A tryptophan near the end of the chain marked one edge of this site on a glutaredoxin from Gammaproteobacteria. Beside it lay an aspartate-bearing loop between two strands, and beyond that a helix carrying a glutamate and a lysine. The binder was an antibody Fv.

Target sequence: MPRYILDESKIHPRIQSTVENSFREVVEEVISMVEKEPVVVIGMAGNPNCKRACKILDKQKKAYRYVEYGSYLKEWRKRNALKMWTGWKTFPMVFIDGILIGGAEDLKKWGQGE

Starting antibody: VH: QVQLQQSGAELVKPGASVKISCKASGYTFIYARDNWVKQRPGKGLEWIGQIFLSDGDTNYNGKFKGKATLTADKSSSTAYMQFSSLTSEDSAVYFCARRVVSFEGLQHYWGQGTTLTVSS VL: DIQMTQTTSSLSASLGDRVSISCRASQDISRYFNWYQQKPDGTVKLLIHYTNHLNSGVPSRFSGSGFGTDYSLTITNLEQEDIATYFCQQTLSLPYTFGAGTKLEIK

In silico complex, binder last:
Amino acid sequence: MPRYILDESKIHPRIQSTVENSFREVVEEVISMVEKEPVVVIGMAGNPNCKRACKILDKQKKAYRYVEYGSYLKEWRKRNALKMWTGWKTFPMVFIDGILIGGAEDLKKWGQGE
Amino acid sequence: QVQLQQSGAELVKPGASVKISCKASGYTFIYARDNWVKQRPGKGLEWIGQIFLSDGDTNYNGKFKGKATLTADKSSSTAYMQFSSLTSEDSAVYFCARRVVSFEGLQHYWGQGTTLTVSS
Amino acid sequence: DIQMTQTTSSLSASLGDRVSISCRASQDISRYFNWYQQKPDGTVKLLIHYTNHLNSGVPSRFSGSGFGTDYSLTITNLEQEDIATYFCQQTLSLPYTFGAGTKLEIK
């Protein structure tokens, strides 16, 4: 079942361009990385789970690309755009081979054969 | 609905060169890569190589280095595979398979295949 | 090169059956592993990416599993359209390599 998204026809034309274009650039930035890199970790500064995800990958000696979008008070609009795009509400967002597998706990479970 | 269209069947003599194209109908992809695959009856599937449409970066199966050359036209989202010095062992069906990442996630497409016959 | 082995070259089953197709890698491939379906007319499509992720448009009666060197494709409630040859592939290291295929026939 697809997740709920407000139909574009129910968005007033005056704000439609703002809603459509408001963070498109950050989503495309992540898309370009996910296309090129076998593992991508999207995170934020000061988040222990982002550090844990990177440590898991470092222990496995797996190459990955880590990109940070600010801290709690900085770049929250970019982080919101990424949450709205993926439906994943927390950081990190871990992509393996083009698939969003979740956060640090999900990465740990995936590495254990689950 | 996106479909990959490959160029048509080729009948050529030993020693010739051919160039096979692979294009998405009605769509241009920026964040994509193409893999090329050879299929001979009784020999299964062989991976020839891949090309990233965004920057033209390539990786080849060593068996096909010097034999196959992959290129791409980013503006038209068209990939090409050129073979040289053809022999009867090159007679096969050749597929392009495209992996695309977009805001809708990961999508995979296969072309219909291009039959190459090398006959003296 | 990593070798992929599908020991069963052909398999015969009835409509509605459950079947499994196995594929073994010559070394650990860390679930970088795909399944492909080739119909009798020669058309190919990706069924499963990265061990167990169904490609868009693939019926939920298809599923994949595996870890390390041992992988499988399971098809439940077989339908006539499932007549095809199924190929496995590893995508951990270059060159990517395929199994020899398993032909599925419906009695």
């Amino acid at each position: 079942m697809p997740r709920y998204i407000l139909d574009e026809s129910k968005i007033h034309p005056r704000i439609q361009s703002t809603v459509e274009n408001s963070f498109r650039e950050v989503v495309e930035e992540v898309i370009s990385m996910v296309e090129k890199e076998p593992v991508v970790v999207i995170g934020m500064a000061g988040n222990p789970n982002c550090k844990r995800a990177c440590k898991i990958l470092d222990k496995q000696k797996k190459a990955y690309r880590y990109v940070e979008y600010g801290s709690y008070l900085k770049e929250w609009r970019k982080r919101n755009a990424l949450k709205m795009w993926t439906g994943w509400k927390t950081f990190p967002m871990v992509f393996i081979d083009g698939i969003l597998i979740g956060g640090a706990e999900d990465l740990k479970k995936w590495g254990q054969g689950e | 609905q996106v479909q990959l269209q490959q160029s048509g069947a080729e009948l050529v003599k030993p020693g010739a060169s051919v160039k096979i194209s692979c294009k998405a109908s009605g769509y241009t992809f920026i964040y994509a890569r193409d893999n090329w695959v050879k299929q001979r009856p009784g020999k299964g599937l062989e991976w020839i190589g891949q090309i990233f449409l965004s920057d033209g970066d390539t990786n080849y199966n060593g068996k096909f280095k010097g034999k196959a050359t992959l290129t791409a036209d980013k503006s038209s989202s068209t990939a090409y595979m050129q073979f040289s010095s053809l022999t009867s062992e090159d007679s096969a069906v050749y597929f392009c398979a495209r992996r695309v990442v977009s805001f809708e996630g990961l999508q995979h497409y296969w072309g219909q295949g291009t039959t190459l016959t090398v006959s003296s | 090169d990593i070798q992929m082995t599908q020991t069963t070259s052909s398999l015969s089953a009835s409509l509605g059956d459950r079947v499994s197709i196995s594929c073994r890698a010559s070394q650990d491939i860390s679930r970088y592993f795909n399944w492909y379906q080739q119909k009798p007319d020669g058309t190919v499509k990706l069924l499963i990416h990265y061990t167990n992720h169904l490609n868009s448009g693939v019926p939920s009666r298809f599923s994949g599993s595996g870890f390390g060197t041992d992988y499988s494709l399971t098809i439940t409630n077989l339908e006539q359209e499932d007549i095809a040859t199924y190929f496995c592939q590893q995508t951990l290291s270059l060159p990517y390599t395929f199994g020899a295929g398993t032909k599925l026939e419906i009695k």

Every structure and binding outcome here was predicted by computation, with nothing measured. Numbering runs sequentially along each chain, and residues without a heavy-chain or light-chain label belong to the target. Each design was compared with the parent sequence, the best one so far.

## Design 1: A loop on each chain

We began with heavy-chain F103G/light-chain N52M. The phenylalanine's backbone had hydrogen-bonded to W85, and the asparagine had rested against W110. Predicted affinity fell sharply, and no reliable binding pose emerged. Glycine may have loosened CDR-H3, though either swap could have been responsible.

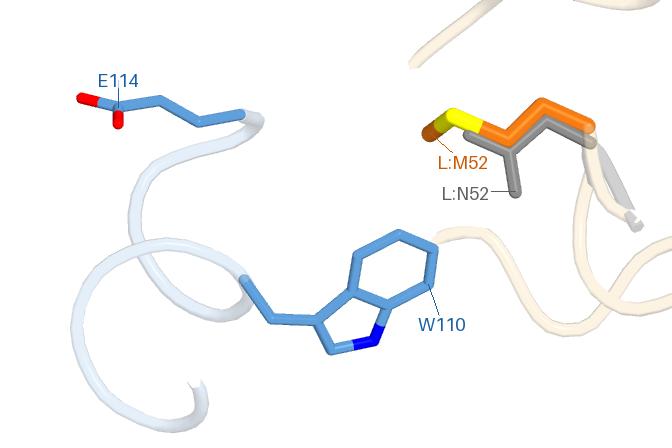
Light-chain N52M overlaid on the parent pose near W110 and E114, with the old side chain gray, the new orange and target residues blue. The close-ups each come from a single predicted structure, whose polar contacts are dashed; only those that persist from model to model count as bonds in the text.

## Design 2: Two aromatic positions

In heavy-chain F52L/light-chain Y32W, the phenylalanine had lain against E35 and K36, the tyrosine against I96 and D97. Predicted affinity fell. Leucine kept only K36, while tryptophan packed against V39, K62 and I96 and hydrogen-bonded to Q60. The antibody shifted, perhaps to accommodate the larger ring, and heavy-chain D57 lost its salt bridge to K36.

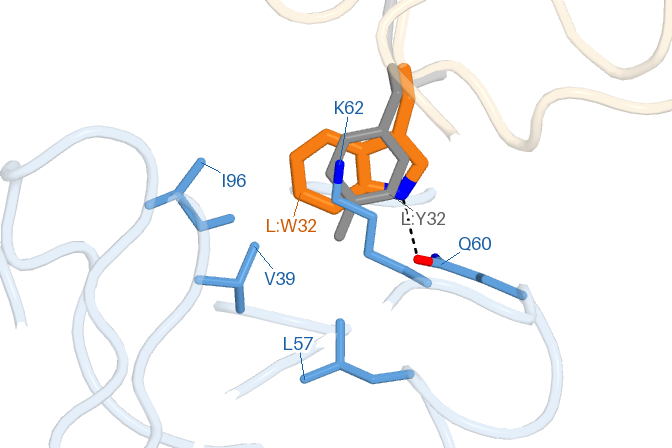
Light-chain Y32W near Q60, K62 and I96, with the parent overlaid on the new pose.

## Design 3: Charges facing the helix

Heavy-chain R33E/D55L replaced an arginine bonded to the E35 backbone and an aspartate paired with K36. The result was a steep fall in predicted affinity, without a dependable pose. Adding an acid near E35 while removing a partner for K36 plausibly spoiled the charge match.

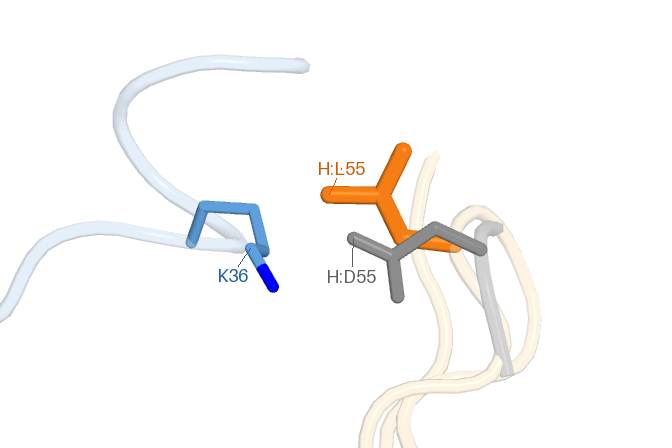
Heavy-chain D55L beside K36, overlaid on the parent pose.

## Design 4: Small residues at the rim

Next came heavy-chain A32N/S54W. Both original residues had grazed E35, and the serine also K36. Predicted affinity plunged, and the complex could not be modelled with confidence. There may have been too little room for the larger side chains.

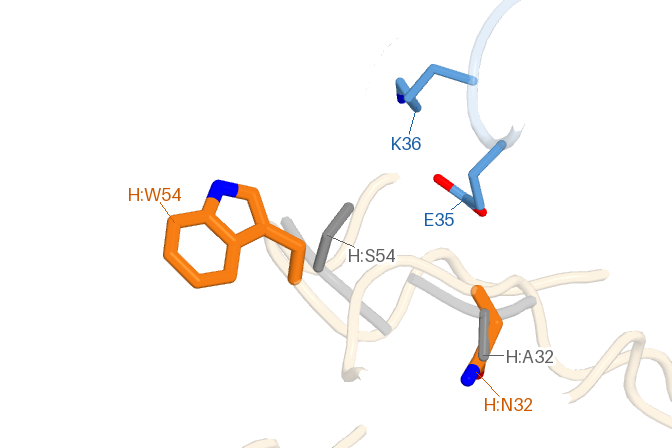
Heavy-chain A32N/S54W near E35 and K36, overlaid on the parent pose.

## Design 5: Two tyrosines

Heavy-chain Y31M/light-chain Y32F changed one tyrosine covering I31, S32 and E35 and another touching I96 and D97. Predicted affinity declined. Phenylalanine added P38, but methionine traded I31 for K36, and CDR-H3 lost its bond to W85. The helix may have suited a broad ring better.

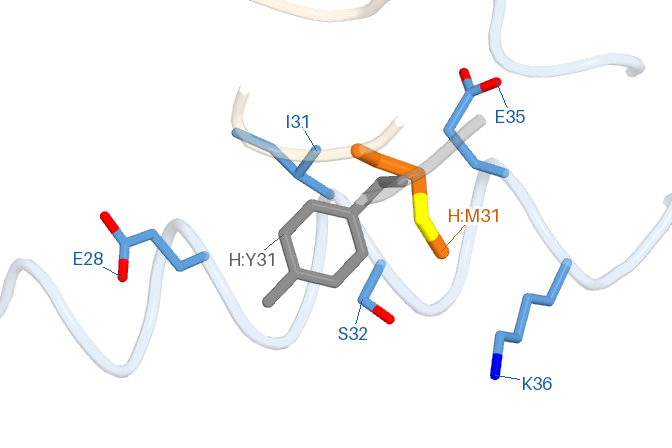
Heavy-chain Y31M near I31, S32, E35 and K36.

## Design 6: The first loop of each chain

With heavy-chain R33D/light-chain Y32N, the residues replaced had bonded to the E35 backbone and packed against I96 and D97, respectively. Predicted affinity dropped heavily, leaving no trustworthy pose. Aspartate might have repelled E35, and asparagine offered I96 little hydrophobic surface.

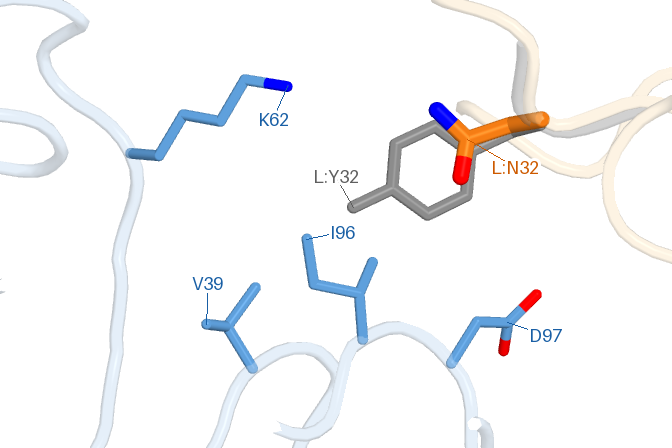
Light-chain Y32N near I96 and D97, overlaid on the parent pose.

## Design 7: Adding rings

Heavy-chain V101Y/light-chain S30Y enlarged a valine touching I31, V34 and E35 and a serine brushing K62. Predicted affinity barely moved, so the parent sequence stayed. The tyrosines reached G98 and Q60, respectively, but lost hydrogen bonds to W85 and the D97 backbone may have offset the gains.

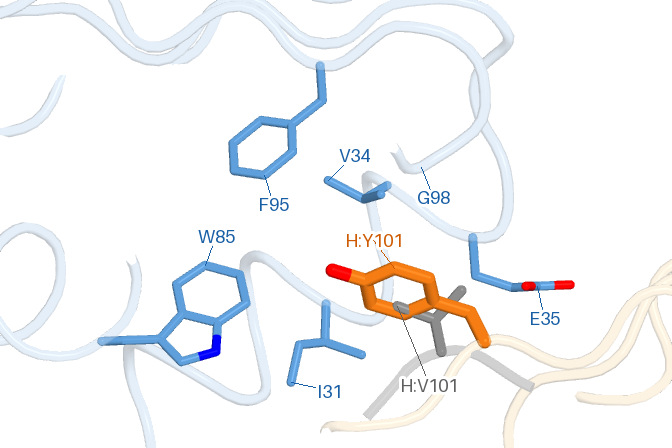
Heavy-chain V101Y near I31, V34, E35 and G98.

## Design 8: Trading hydroxyls

In heavy-chain F103Y/light-chain Y32F, the first position had made the backbone bond to W85, and the second had met I96 and D97. Predicted affinity rose, and both swaps entered the parent sequence. The W85 bond persisted, and phenylalanine added P38, possibly fitting that nonpolar patch better without a hydroxyl. The same swap had accompanied a fall in design 5, so it could not take sole credit.

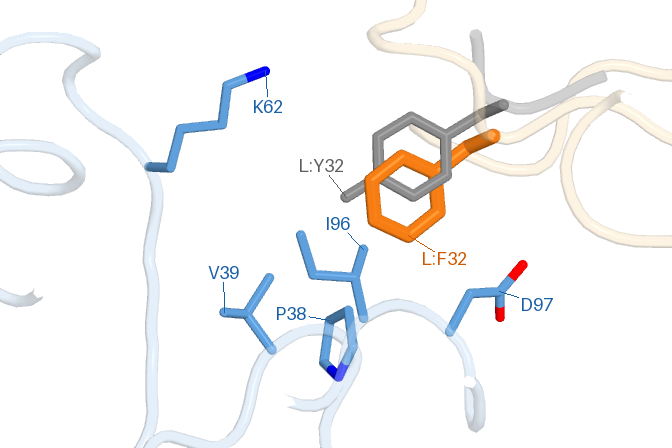
Light-chain Y32F near P38, I96 and D97.

## Design 9: Tyrosines in CDR-H2

Heavy-chain F52Y/S54Y altered the ring against E35 and K36 and the serine skimming E35. Predicted affinity fell a long way, with no credible pose. As in design 4, bulk at heavy-chain position 54 may have crowded the helix.

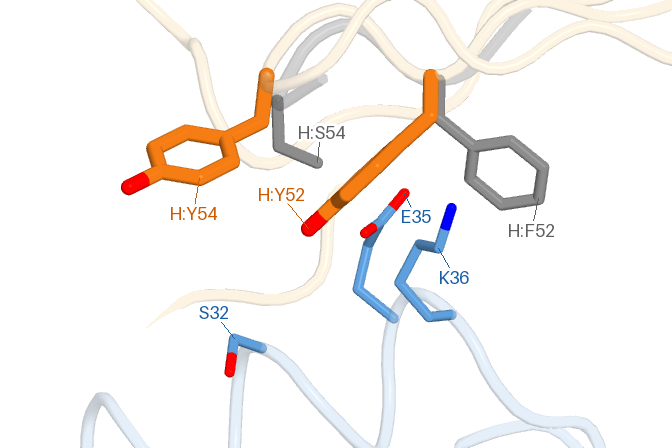
Heavy-chain F52Y/S54Y near S32, E35 and K36, overlaid on the parent pose.

## Design 10: Like charges

Heavy-chain D57E/light-chain R31K exchanged an aspartate paired with K36 and an arginine contacting W110 and G113. Predicted affinity held level, and neither swap was kept. Glutamate preserved the salt bridge, while lysine retained the packing and bonded to the W110 backbone, suggesting some latitude in side-chain shape.

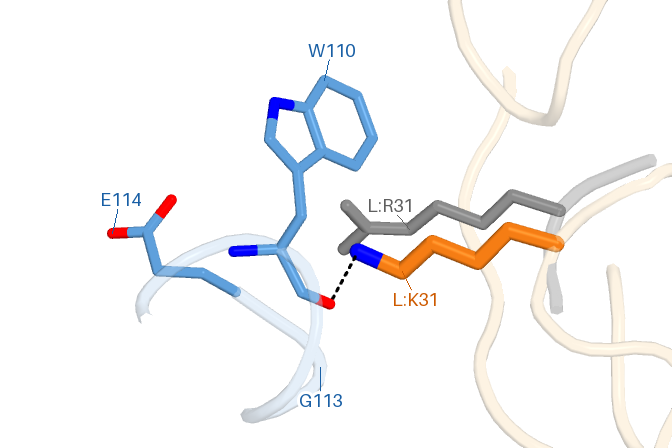
Light-chain R31K near W110, G113 and E114.

## Design 11: Two acids

Heavy-chain R33E/S102D replaced the arginine bonded to the E35 backbone and a serine lightly touching I31 and W85. Again predicted affinity fell steeply, and no convincing pose formed. Negative charge beside E35 was a recurring suspect, though never tested alone.

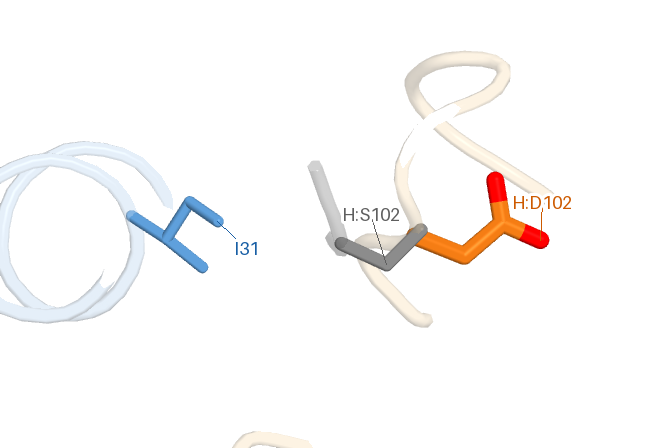
Heavy-chain S102D beside I31, overlaid on the parent pose.

## Design 12: Helix and loop contacts

In heavy-chain Y31M/L106T, the tyrosine had covered I31, S32 and E35, while the leucine had grazed D97, G98 and I99. A large fall in predicted affinity followed, with the pose uncertain. This echoed design 5, although the smaller, polar threonine could also have contributed.

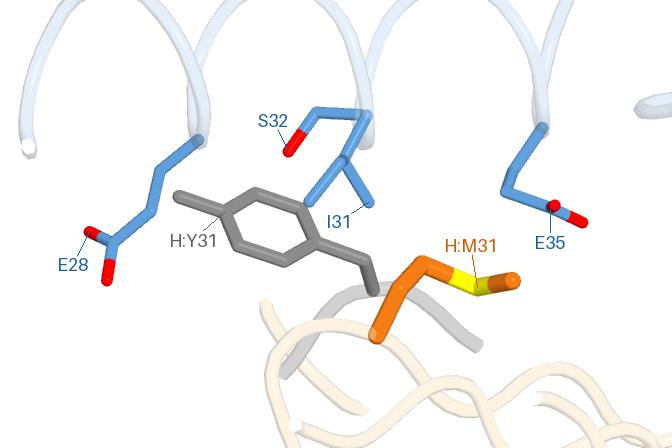
Heavy-chain Y31M near E28, I31, S32 and E35.

## Design 13: Smaller side chains

Heavy-chain V101S/light-chain Y50L changed the valine against I31, V34 and E35, and a tyrosine that touched I96, D97 and W110 and hydrogen-bonded to the last. Predicted affinity rose sharply, and both swaps joined the parent sequence. Serine kept only E35. Leucine gave up the hydrogen bond but added I99, while light-chain H53 reached W110 and heavy-chain R99 bonded to the D97 backbone. Leucine perhaps nestled better among these hydrophobic residues, though its effect was not isolated.

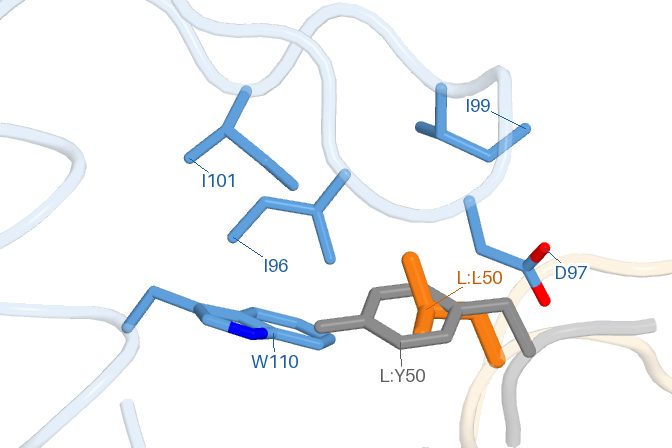
Light-chain Y50L among I96, D97, I99 and W110.

## Design 14: Two arginines

Heavy-chain R33T/R99Y removed one arginine bonded to the E35 backbone and another that bonded to the V34 and D97 backbones and formed a salt bridge with D97. Predicted affinity tumbled. Threonine preserved its hydrogen bond, but tyrosine made no lasting contact, making the lost link to D97 a likely cause.

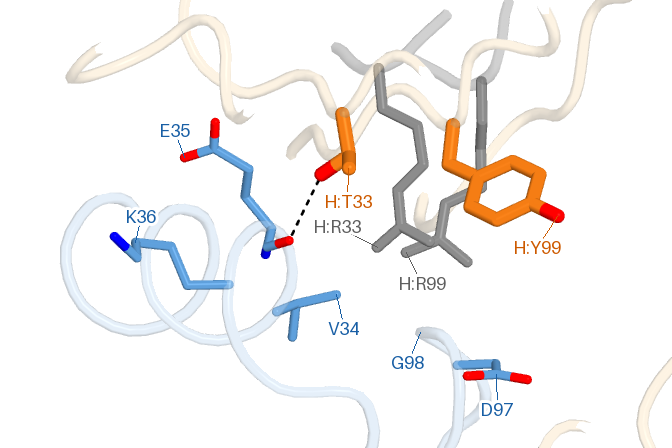
Heavy-chain R33T/R99Y near V34, E35 and D97.

## Design 15: A lysine and a hydroxyl

Heavy-chain S102K/light-chain F32Y changed a serine brushing I31 and the phenylalanine against P38, I96 and D97. Predicted affinity fell substantially. Lysine still only brushed I31. Tyrosine left P38 and D97 and bonded to Q60, while light-chain H49 lost its hydrogen bonds to D97. The hydroxyl may have drawn the light chain out of position, though lysine's role remained unresolved.

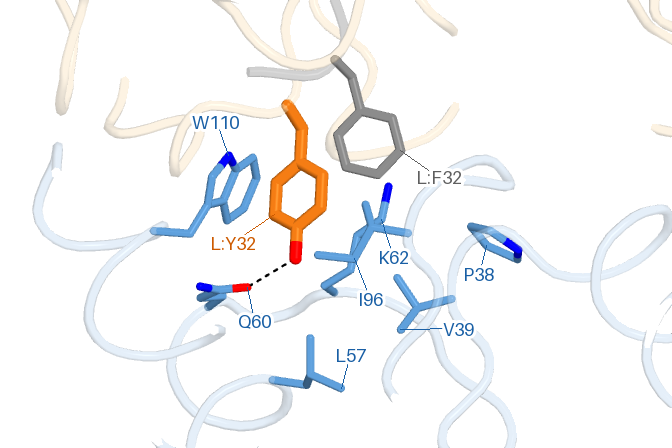
Light-chain F32Y near P38, Q60, K62 and I96.

## Design 16: Two glycines

Heavy-chain S101G/light-chain L92G removed a serine against E35 and a leucine grazing K62. Predicted affinity was essentially unchanged, and the parent sequence stood. The first glycine skimmed I31 and E35 and the second made no stable contact, suggesting that neither side chain had contributed much.

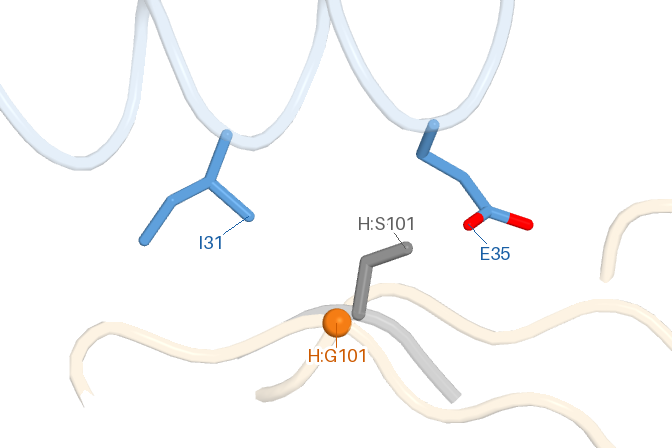
Heavy-chain S101G near I31 and E35.

## What the predictions favored

The best was design 13, carrying heavy-chain V101S/F103Y and light-chain Y32F/Y50L. Its interface was modelled confidently, with predicted affinity far above the start.

Final antibody: VH: QVQLQQSGAELVKPGASVKISCKASGYTFIYARDNWVKQRPGKGLEWIGQIFLSDGDTNYNGKFKGKATLTADKSSSTAYMQFSSLTSEDSAVYFCARRVSSYEGLQHYWGQGTTLTVSS VL: DIQMTQTTSSLSASLGDRVSISCRASQDISRFFNWYQQKPDGTVKLLIHLTNHLNSGVPSRFSGSGFGTDYSLTITNLEQEDIATYFCQQTLSLPYTFGAGTKLEIK

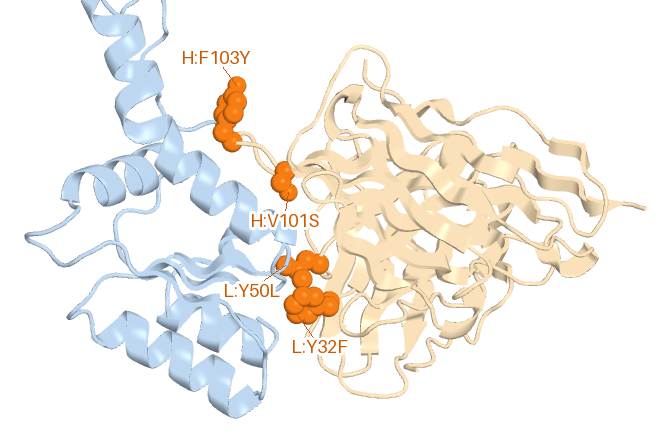
The final complex, with the target pale blue, the antibody pale orange and changed side chains as orange spheres.

The predictions favored holding D97 with heavy-chain R99 and light-chain H49, surrounded by nonpolar packing: light-chain F32 against P38 and I96, and light-chain L50 against I96, I99 and W110. Arginine or lysine served at light-chain position 31, beside W110. Along the helix, they favored aromatic heavy-chain Y31 and F52, heavy-chain R33 at the E35 backbone, and acids at heavy-chain positions 55 and 57 for K36. Heavy-chain position 101 tolerated varied sizes, while heavy-chain Y103 kept the backbone bond to W85.

Swaps always came in pairs, so the cautions remained inferences: avoid acids at heavy-chain position 33, bulk at heavy-chain position 54, larger or more polar replacements for light-chain F32, and losing the arginine that paired with D97.